A phenylalanine sat on a helix at the target site, its ring flanked by leucine, isoleucine and valine side chains, with lysines and arginines nearby. The target was a DUF5667 domain-containing protein from the Microgenomates group, and the binder was a 91-residue minibinder. Every structure and binding effect here was computed, not measured.

The target sequence: MKKSFLLFFPFFFPLFIFTPYAYAMDRIYPDSVFKYNLKRLEEKVVLFINFSPSSKAKYMQNLLEEREFELEYITETKNIAHIEKTSQRYESSAGQLAEYIKINRLKSLVGSTNDKFEKHAERLKFFRDQFDYRTAEWRFVQNDINSLNIYSKALSSF

The starting binder: MARSREERLDAILSRLNPSQRKRVLSFLAFLDDDDDDDDGAKALLERDSAKLENSSPRELLEIFKEFVKEKYGGNFDDELAEFIFDEIVKR

The two are predicted to dock like this:
């Protein structure tokens, strides 16, 4: 158990972010650049220092869920300036999770991860359909759906 | 307060061993991952690789702070960067 690591790090980042403006419990999205950079840095620190392969993979599942919430917001608000990068972060997060499970042979997490990929693929169709099928934005989200299928097949075959 | 912060820095730096140095360098490489905007920060690590290998603990800390600030924003607090350095070193 990484008790001291988890207790120590969350207290520091929440304290810095816990000013009335920084942690009013609202999710931080990519269009709030400074706050978003802090959010991403915190996620990367927690990911880096999480040594248990199973715990790290479960945290990566949570990070993928967070990337989906970000993509949902950016597509629903039609924030075209942020769609490509938000889509890239989503795809990268899904690919990293699948690769990590495969390399570390975390077969017990294949089922839950593929369930998440399936649910996300359905939600991403709604995000995609916010845009005309002839637009780049539609294609960014469609690529994420295609990537989930590829990653799911990879997880099912190792 | 200021005295306490300097005492924490001195303690961290005086105890820095080769394994802890490797962890700091591994973290910087991890942050240079291709999943975010990284054009400016990546050039820093490539330019300074020989310096990083031979840096004093104080130099390593300053390079660490410069990298984090460059990648995540110029208003990023020194105190936060130093805290992250300490967390990485503890591992």
């Amino acid at each position: 158990m990484k008790k001291s690591f988890l207790l120590f790090f969350p207290f520091f980042f929440p304290l810095f972010i816990f000013t009335p403006y920084a942690y009013a419990m609202d999710r931080i999205y990519p269009d709030s650049v400074f706050k978003y950079n802090l959010k991403r840095l915190e996620e990367k620190v927690v990911l880096f220092i999480n040594f248990s392969p199973s715990s790290k993979a479960k945290y990566m599942q949570n990070l993928l869920e967070e990337r989906e919430f970000e993509l949902e917001y950016i597509t629903e608000t039609k924030n075209i300036a942020h769609i490509e990068k938000t889509s890239q972060r989503y795809e990268s997060s899904a690919g990293q999770l699948a690769e990590y499970i495969k390399i570390n042979r975390l077969k017990s997490l294949v089922g839950s991860t593929n369930d998440k990929f399936e649910k996300h693929a359905e939600r991403l169709k709604f995000f995609r359909d916010q845009f005309d099928y002839r637009t780049a934005e539609w294609r960014f989200v469609q690529n994420d759906i295609n990537s989930l299928n590829i990653y799911s097949k990879a997880l099912s075959s190792f | 307060m200021a005295r306490s912060r300097e005492e924490r820095l001195d303690a961290i730096l005086s105890r820095l061993n080769p394994s802890q140095r490797k962890r700091v360098l591994s973290f910087l490489a991890f942050l240079d991952d291709d999943d975010d905007d990284d054009d400016g920060a990546k050039a820093l690590l490539e330019r300074d690789s020989a310096k990083l290998e031979n840096s004093s603990p104080r130099e390593l800390l300053e390079i660490f702070k410069e990298f984090v600030k460059e990648k995540y924003g110029g208003n990023f607090d020194d105190e936060l960067a130093e805290f992250i350095f300490d967390e990485i070193v503890k591992r």

That phenylalanine was the target's Phe48. A script chose the mutations, always in the binder, and each design was built on and compared with the best so far, the incumbent.

## Positions 76 and 83

Swapped into the starting binder, methionine in place of Phe76 and glutamate in place of Phe83 were predicted to boost binding. The binder's loop residue Phe76 had rested on the target's Leu38 and Leu41, while methionine kept only Leu41. Position 83 made no lasting contact either way. The binder's Tyr72 gained packing against the target's Lys44, but the contacts did not clearly explain the improvement. Both mutations were carried forward.

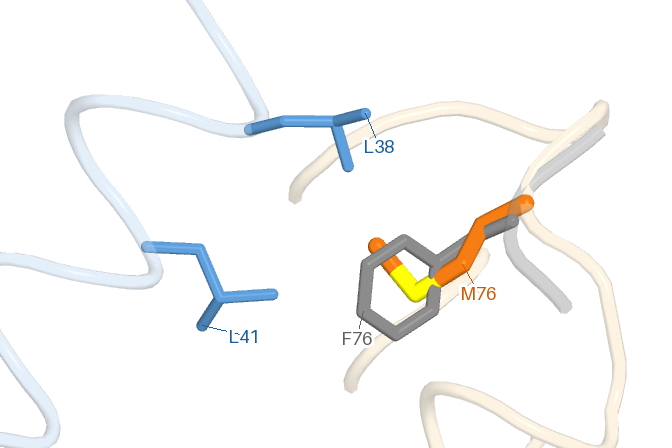
Methionine in place of Phe76 near the target's Leu38 and Leu41, with the old side chain gray, the new one orange and target residues blue. Each close-up shows one of several predicted models, with close polar atoms joined by dashes; the text goes by what most predictions agree on, which may be fewer bonds.

## Positions 31, 75, 87 and 88

Phenylalanine in place of Leu31, arginine in place of Asn75, glutamine in place of Glu87 and leucine in place of Ile88 left the binder with far weaker predicted binding and no reliable pose. Leu31 had lain against the target's Lys44 and Ile88 against its Phe48, while Asn75 and Glu87 only grazed the target. Reshaping those hydrophobic contacts may have spoiled the fit.

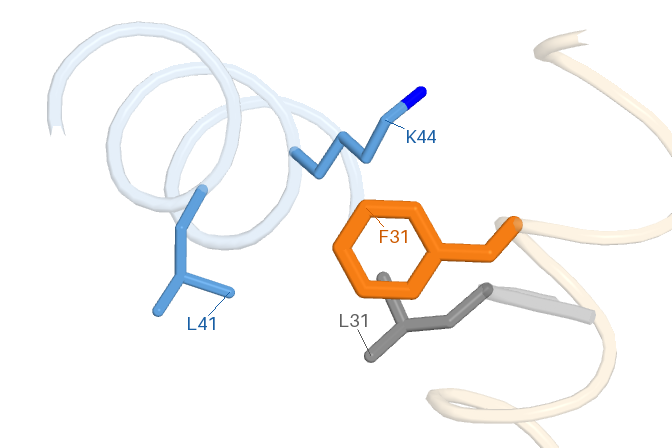
Phenylalanine in place of Leu31, with the target's Leu41 and Lys44.

## Positions 75, 80, 87 and 91

The next design had aspartate in place of Asn75, valine in place of Leu80, lysine in place of Glu87 and alanine in place of Arg91. It was predicted to bind more strongly and became the incumbent.

Asp75 settled against the target's Phe34, which asparagine had only brushed. Positions 80 and 87 lost their faint contacts, and Ala91 kept the target's Ile49 but let go of Phe51. Closer packing on Phe34 may have helped, though no mutation could be credited alone.

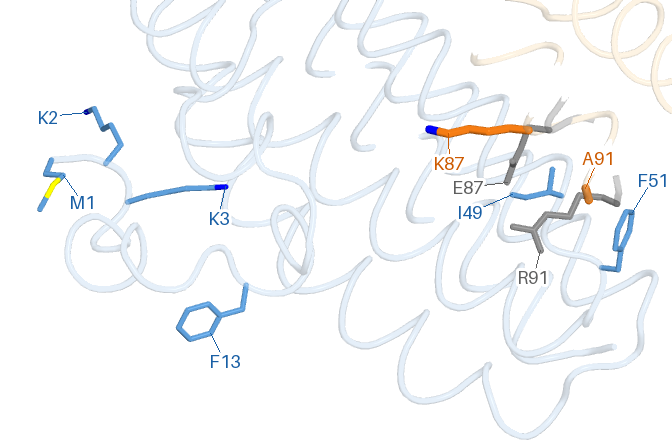
Alanine in place of Arg91 and lysine in place of Glu87, with target residues including Phe13, Ile49 and Phe51.

## Positions 26 and 77

Introduced together, glutamate in place of Ser26 and proline in place of Asp77 did little to alter predicted binding. Glutamate leaned on the target's Phe48 as serine had, and the loop proline just reached its Phe34. The interface was nearly unchanged, and the incumbent stayed.

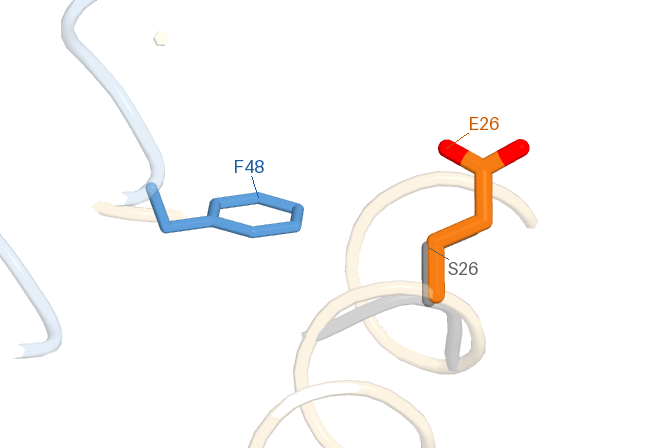
Glutamate in place of Ser26, beside the target's Phe48.

## Positions 72 and 80

Asparagine in place of Tyr72, with leucine in place of Val80, left the binder holding on less tightly in the prediction. Tyr72 had packed against the target's Asn37, Leu41 and Lys44, hydrogen bonding to Lys44 and, through backbone, to Asn37.

The shorter asparagine touched the target's Asn37 and Leu38 and bonded to the Leu38 backbone, but lost Leu41 and Lys44. Leu80 also reached Leu38, while the binder's Ile84 lost the target's Val45. The new contacts apparently could not make up for the ring.

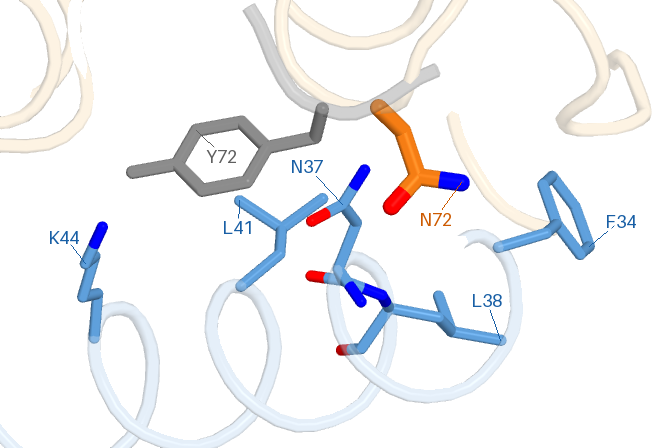
Asparagine in place of Tyr72, with the target's Asn37, Leu38, Leu41 and Lys44.

## Positions 36, 68, 80 and 84

This design carried phenylalanine in place of Asp36, proline in place of Val68, serine in place of Val80 and glutamine in place of Ile84. It was predicted to bind far more weakly, with no dependable pose.

Asp36 had formed salt bridges with the target's Arg40, Lys44 and Arg89, which phenylalanine cannot do. Val68 and Ile84 had covered the target's Leu41, and Ile84 its Val45 too. Lost charge, lost hydrophobic packing and a proline inside a helix were all plausible causes.

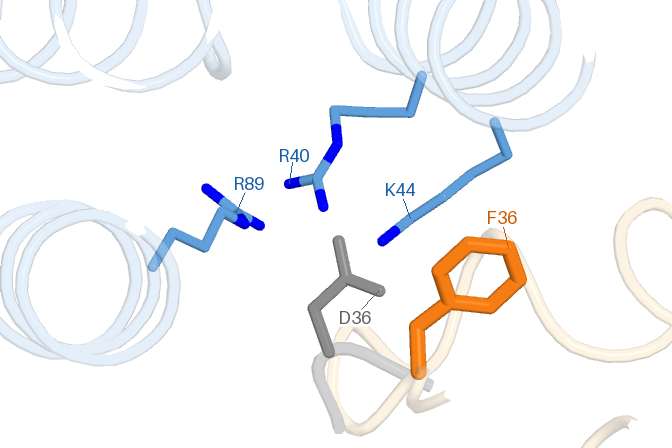
Phenylalanine in place of Asp36, with the target's Arg40, Lys44 and Arg89.

## Positions 31 and 75

Placed in the incumbent, proline in place of Leu31 and serine in place of Asp75 were predicted to impair binding severely. Leu31 had packed on the target's Leu41 and Lys44, but proline held neither, and Ser75 only skimmed its Phe34. The pose shifted, breaking salt bridges from the binder's Asp34 to the target's Lys44 and from Asp36 to the target's Arg40. Proline lacks a backbone amide hydrogen and may have distorted the second helix.

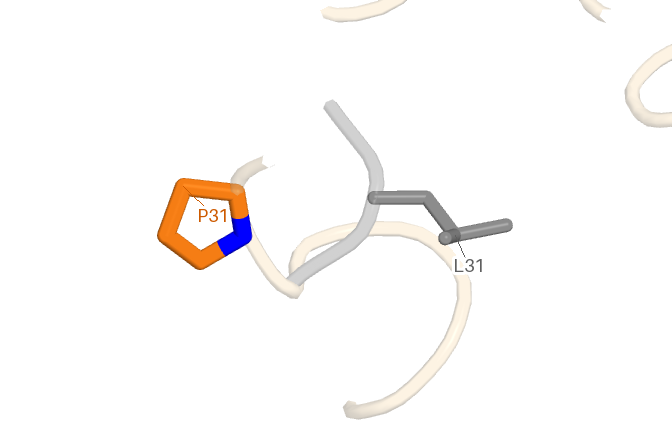
Proline in place of Leu31, with the old binder laid onto the new pose and no target residue near enough to draw.

## Positions 27, 31, 34 and 35

Glutamate in place of Phe27, tyrosine in place of Leu31, serine in place of Asp34 and glutamate in place of Asp35 left predicted binding much weaker and the pose uncertain. Phe27 had covered the target's Val45 and Phe48, a greasy surface poorly suited to a carboxylate. Serine could not keep Asp34's salt bridge to the target's Lys44, and tyrosine may have been too bulky for Leu31's spot.

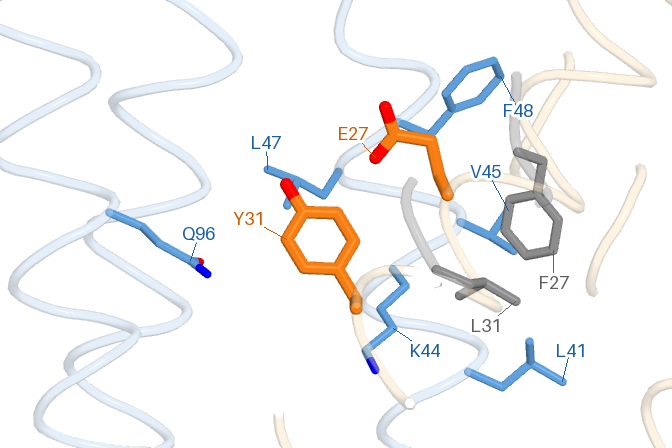
Tyrosine in place of Leu31 and glutamate in place of Phe27, with target residues including Leu41, Lys44, Val45 and Phe48.

## Positions 30 and 36

Next came leucine in place of Phe30 and serine in place of Asp36. This binder was expected to bind more weakly than the incumbent. Phe30 had spanned the target's Lys44, Leu47 and Phe48, whereas leucine reached only Phe48. Ser36 traded the aspartate's salt bridges for a hydrogen bond to the target's Arg40. A new salt bridge from the binder's Asp38 to the target's Lys85 apparently did not compensate.

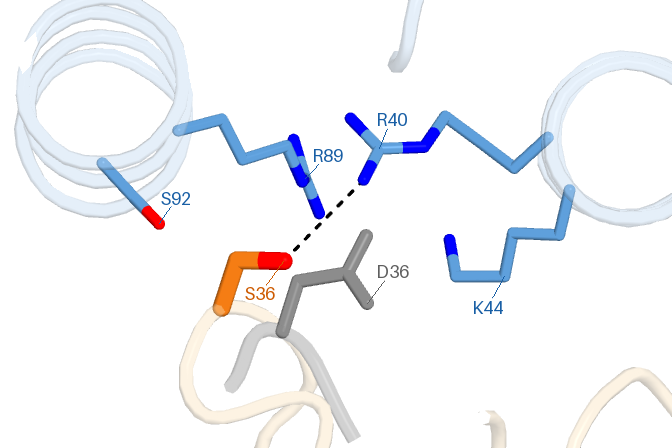
Serine in place of Asp36, with the target's Arg40, Lys44, Arg89 and Ser92.

## Positions 72 and 88

Swapped in together, leucine in place of Tyr72 and tyrosine in place of Ile88 sharply impaired predicted binding, and no trustworthy pose emerged. Leucine had neither the ring nor the hydroxyl that Tyr72 brought to the target's Asn37, Leu41 and Lys44. Tyr88 may also have crowded the target's Phe48, where isoleucine had fitted.

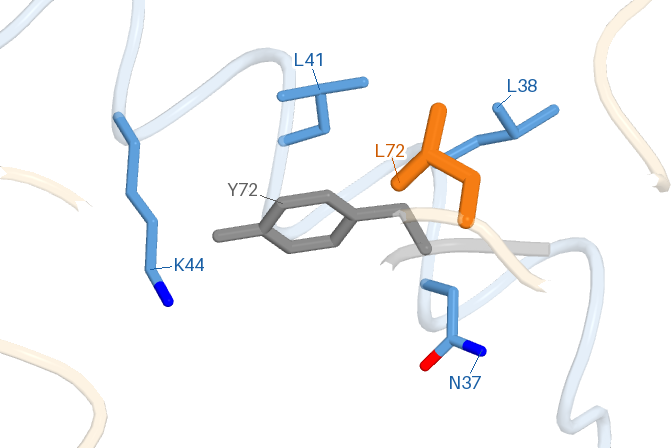
Leucine in place of Tyr72, laid onto the earlier design's pose, with the target's Asn37, Leu38, Leu41 and Lys44.

## Positions 27, 36, 76 and 80

Threonine in place of Phe27, serine in place of Asp36, isoleucine in place of Met76 and leucine in place of Val80 left the binder far weaker in the prediction, without a settled pose. Met76 had been resting on the target's Leu38. Ser36 and Leu80 had each appeared in milder losses, so stripping Phe27's ring from the target's Val45 and Phe48 was a likely, but unproven, contributor.

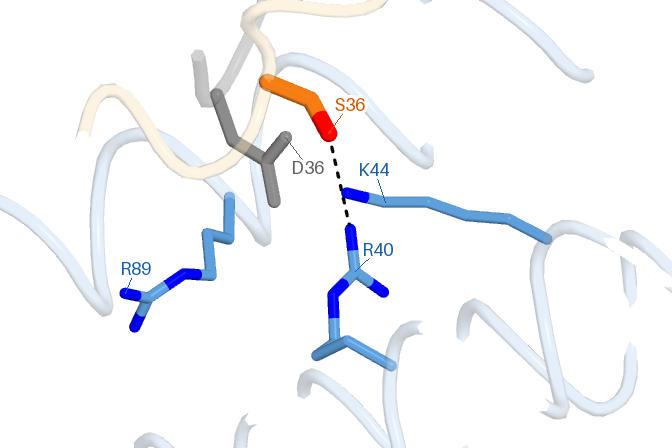
Serine in place of Asp36, with the target's Arg40, Lys44 and Arg89.

## Positions 27 and 30

This design put tryptophan in place of both Phe27 and Phe30. It was predicted to bind far more weakly than the incumbent. Both rings kept their old target partners, Trp27 added the target's Leu41, and only the binder's Ser26 came away from the target's Phe48. The contacts did not explain so large a drop, though neighboring tryptophans may have been too bulky to sit well.

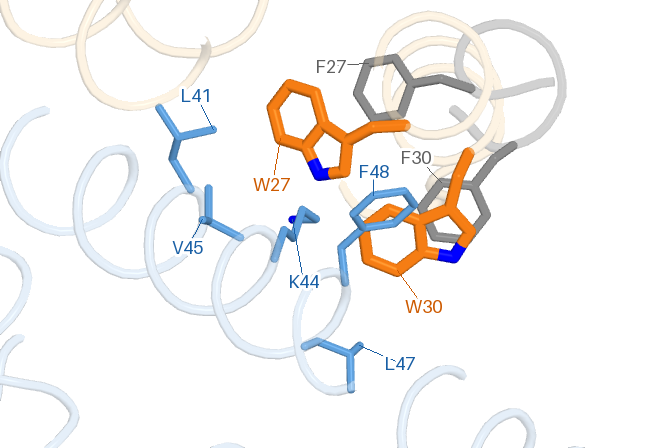
Tryptophans in place of Phe27 and Phe30, with the target's Leu41, Lys44, Val45, Leu47 and Phe48.

## Positions 35 and 88

Added to the incumbent, asparagine in place of Asp35 and valine in place of Ile88 were predicted to impair binding. Valine, a carbon shorter than isoleucine, only grazed the target's Phe48. Asn35 brushed the target's Lys85, where aspartate had made no lasting contact, and the binder's Asp37 gained a salt bridge to the target's Arg89. Looser packing on Phe48 seemed the likelier cause.

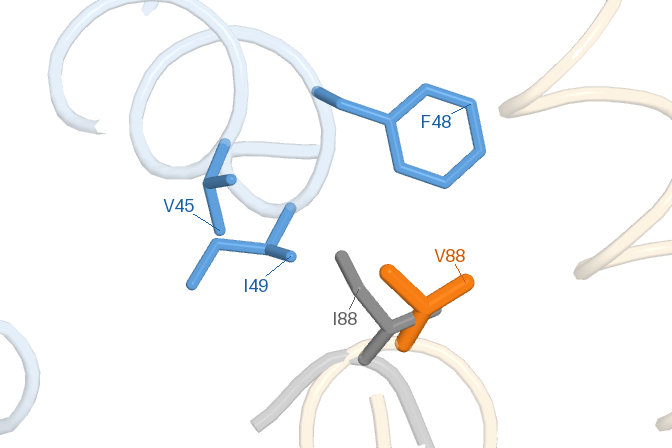
Valine in place of Ile88, with the target's Val45, Phe48 and Ile49.

## Positions 27, 30, 34 and 72

Glutamine in place of Phe27, tryptophan in place of Phe30, tyrosine in place of Asp34 and phenylalanine in place of Tyr72 left the binder with a much looser predicted grip. The pose moved. Gln27 left the target's Val45 and Phe48 for Phe51 and Lys56, Trp30 reached the target's Met60 and Tyr100, and Phe72 slid toward its Val45 and Phe48. Those new contacts apparently did not replace Tyr72's hydrogen bonds, Asp34's salt bridge and the original packing.

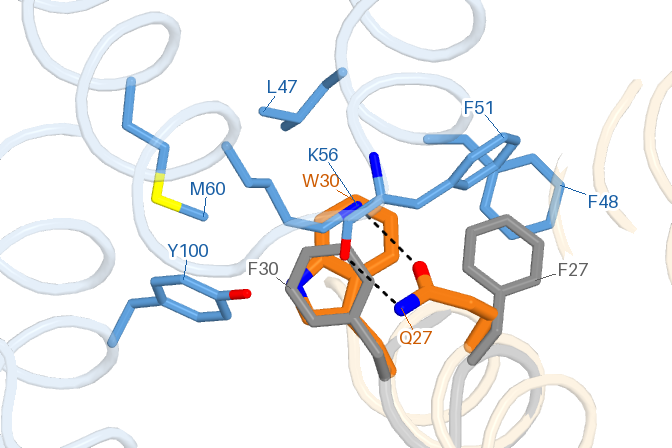
Tryptophan in place of Phe30 and glutamine in place of Phe27, with the old binder laid onto the new pose near the target's Phe48, Phe51, Lys56, Met60 and Tyr100.

## Positions 74 and 77

The next design had proline in place of both Gly74 and Asp77. It was predicted to bind more strongly and became the incumbent.

Neither old loop residue had held the target, and Pro74 did not either, but Pro77 packed on the target's Phe34. The binder's Tyr72, Met76 and Val80 gained the target's Arg40, Asn37 and Leu38 respectively, while Val68 lost the target's Leu41 and Tyr72 its packing on Lys44. Prolines restrict the backbone and may have steadied this loop. Pro77 had brought no gain alongside Glu26, so it may have needed Pro74.

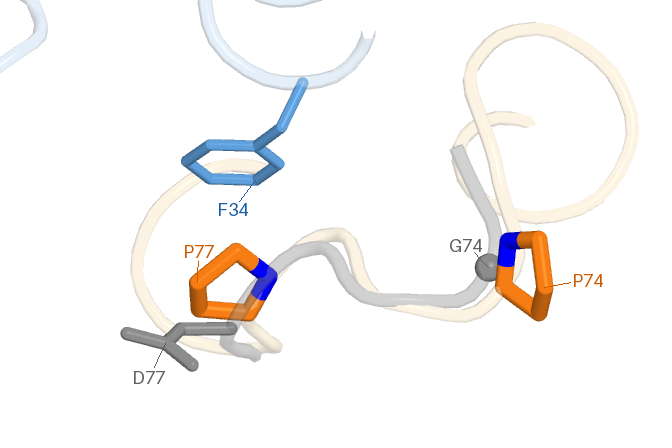
Prolines in place of Asp77 and Gly74, with the old binder laid onto the new pose beside the target's Phe34.

## Positions 23 and 79

Swapped into the new incumbent, methionine in place of Arg23 and arginine in place of Glu79 left predicted binding about the same. Methionine kept arginine's contact with the target's Phe48 and added Phe51, while Arg79 just brushed the target's Ile17. These peripheral contacts seemed to matter little, and neither mutation was kept.

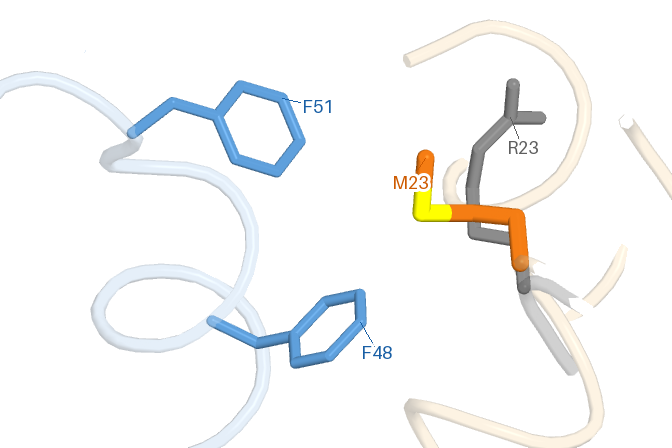
Methionine in place of Arg23, with the target's Phe48 and Phe51.

## Positions 37, 38, 87 and 88

Threonine in place of Asp37, asparagine in place of Asp38, arginine in place of Lys87 and phenylalanine in place of Ile88 left the binder holding far less tightly in the prediction. The acidic loop lost Asp37's salt bridge to the target's Arg89 and Asp38's light touch on its Lys85. Arg87 only grazed the target. Phe88 still met the target's Phe48, but the binder's Arg23 no longer did. Lost charge and crowding could both have contributed.

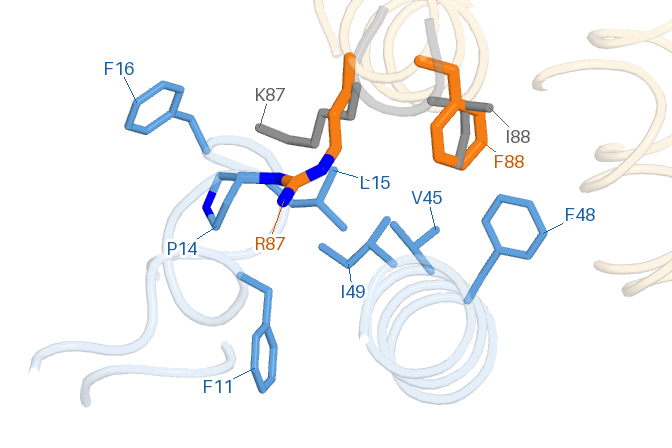
Arginine in place of Lys87 and phenylalanine in place of Ile88, with target residues including Leu15, Val45, Phe48 and Ile49.

## What this target wanted

The best design overall carried Pro74, Asp75, Met76, Pro77, Val80, Glu83, Lys87 and Ala91. It was predicted to bind far better than the start, with a confidently modelled interface.

Its sequence: MARSREERLDAILSRLNPSQRKRVLSFLAFLDDDDDDDDGAKALLERDSAKLENSSPRELLEIFKEFVKEKYGPDMPDEVAEEIFDKIVKA

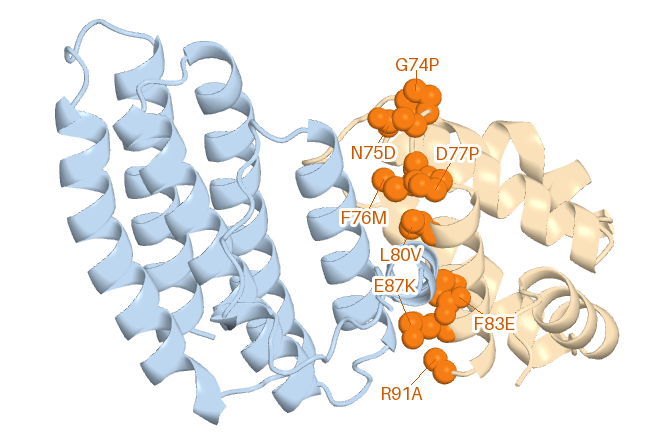
The final complex, with the target pale blue, the binder pale orange and side chains that differ from the start as orange spheres.

Mutations always came in groups, so the lessons for single positions remained inferences. The predictions favored closely fitted hydrophobic side chains along the target's helix: the binder's Phe27, Phe30 and Ile88 around the target's Phe48, Leu31 against its Lys44, and Ile84 over its Leu41 and Val45. They also favored tyrosine at binder position 72, packing and hydrogen bonding around the target's Asn37.

For the target's Lys44 and Arg89, the predictions favored an acidic binder loop with aspartates at 34, 36 and 37. The improved designs all altered the binder's 74 to 77 loop, ending with Met76 and Pro77 against the target's Phe34. Binder positions 23 and 26 appeared tolerant.

The predictions argued against prolines within the binder's contact helices, removing those loop charges, and making the central side chains polar, smaller or bulkier, even when extra bulk added contacts.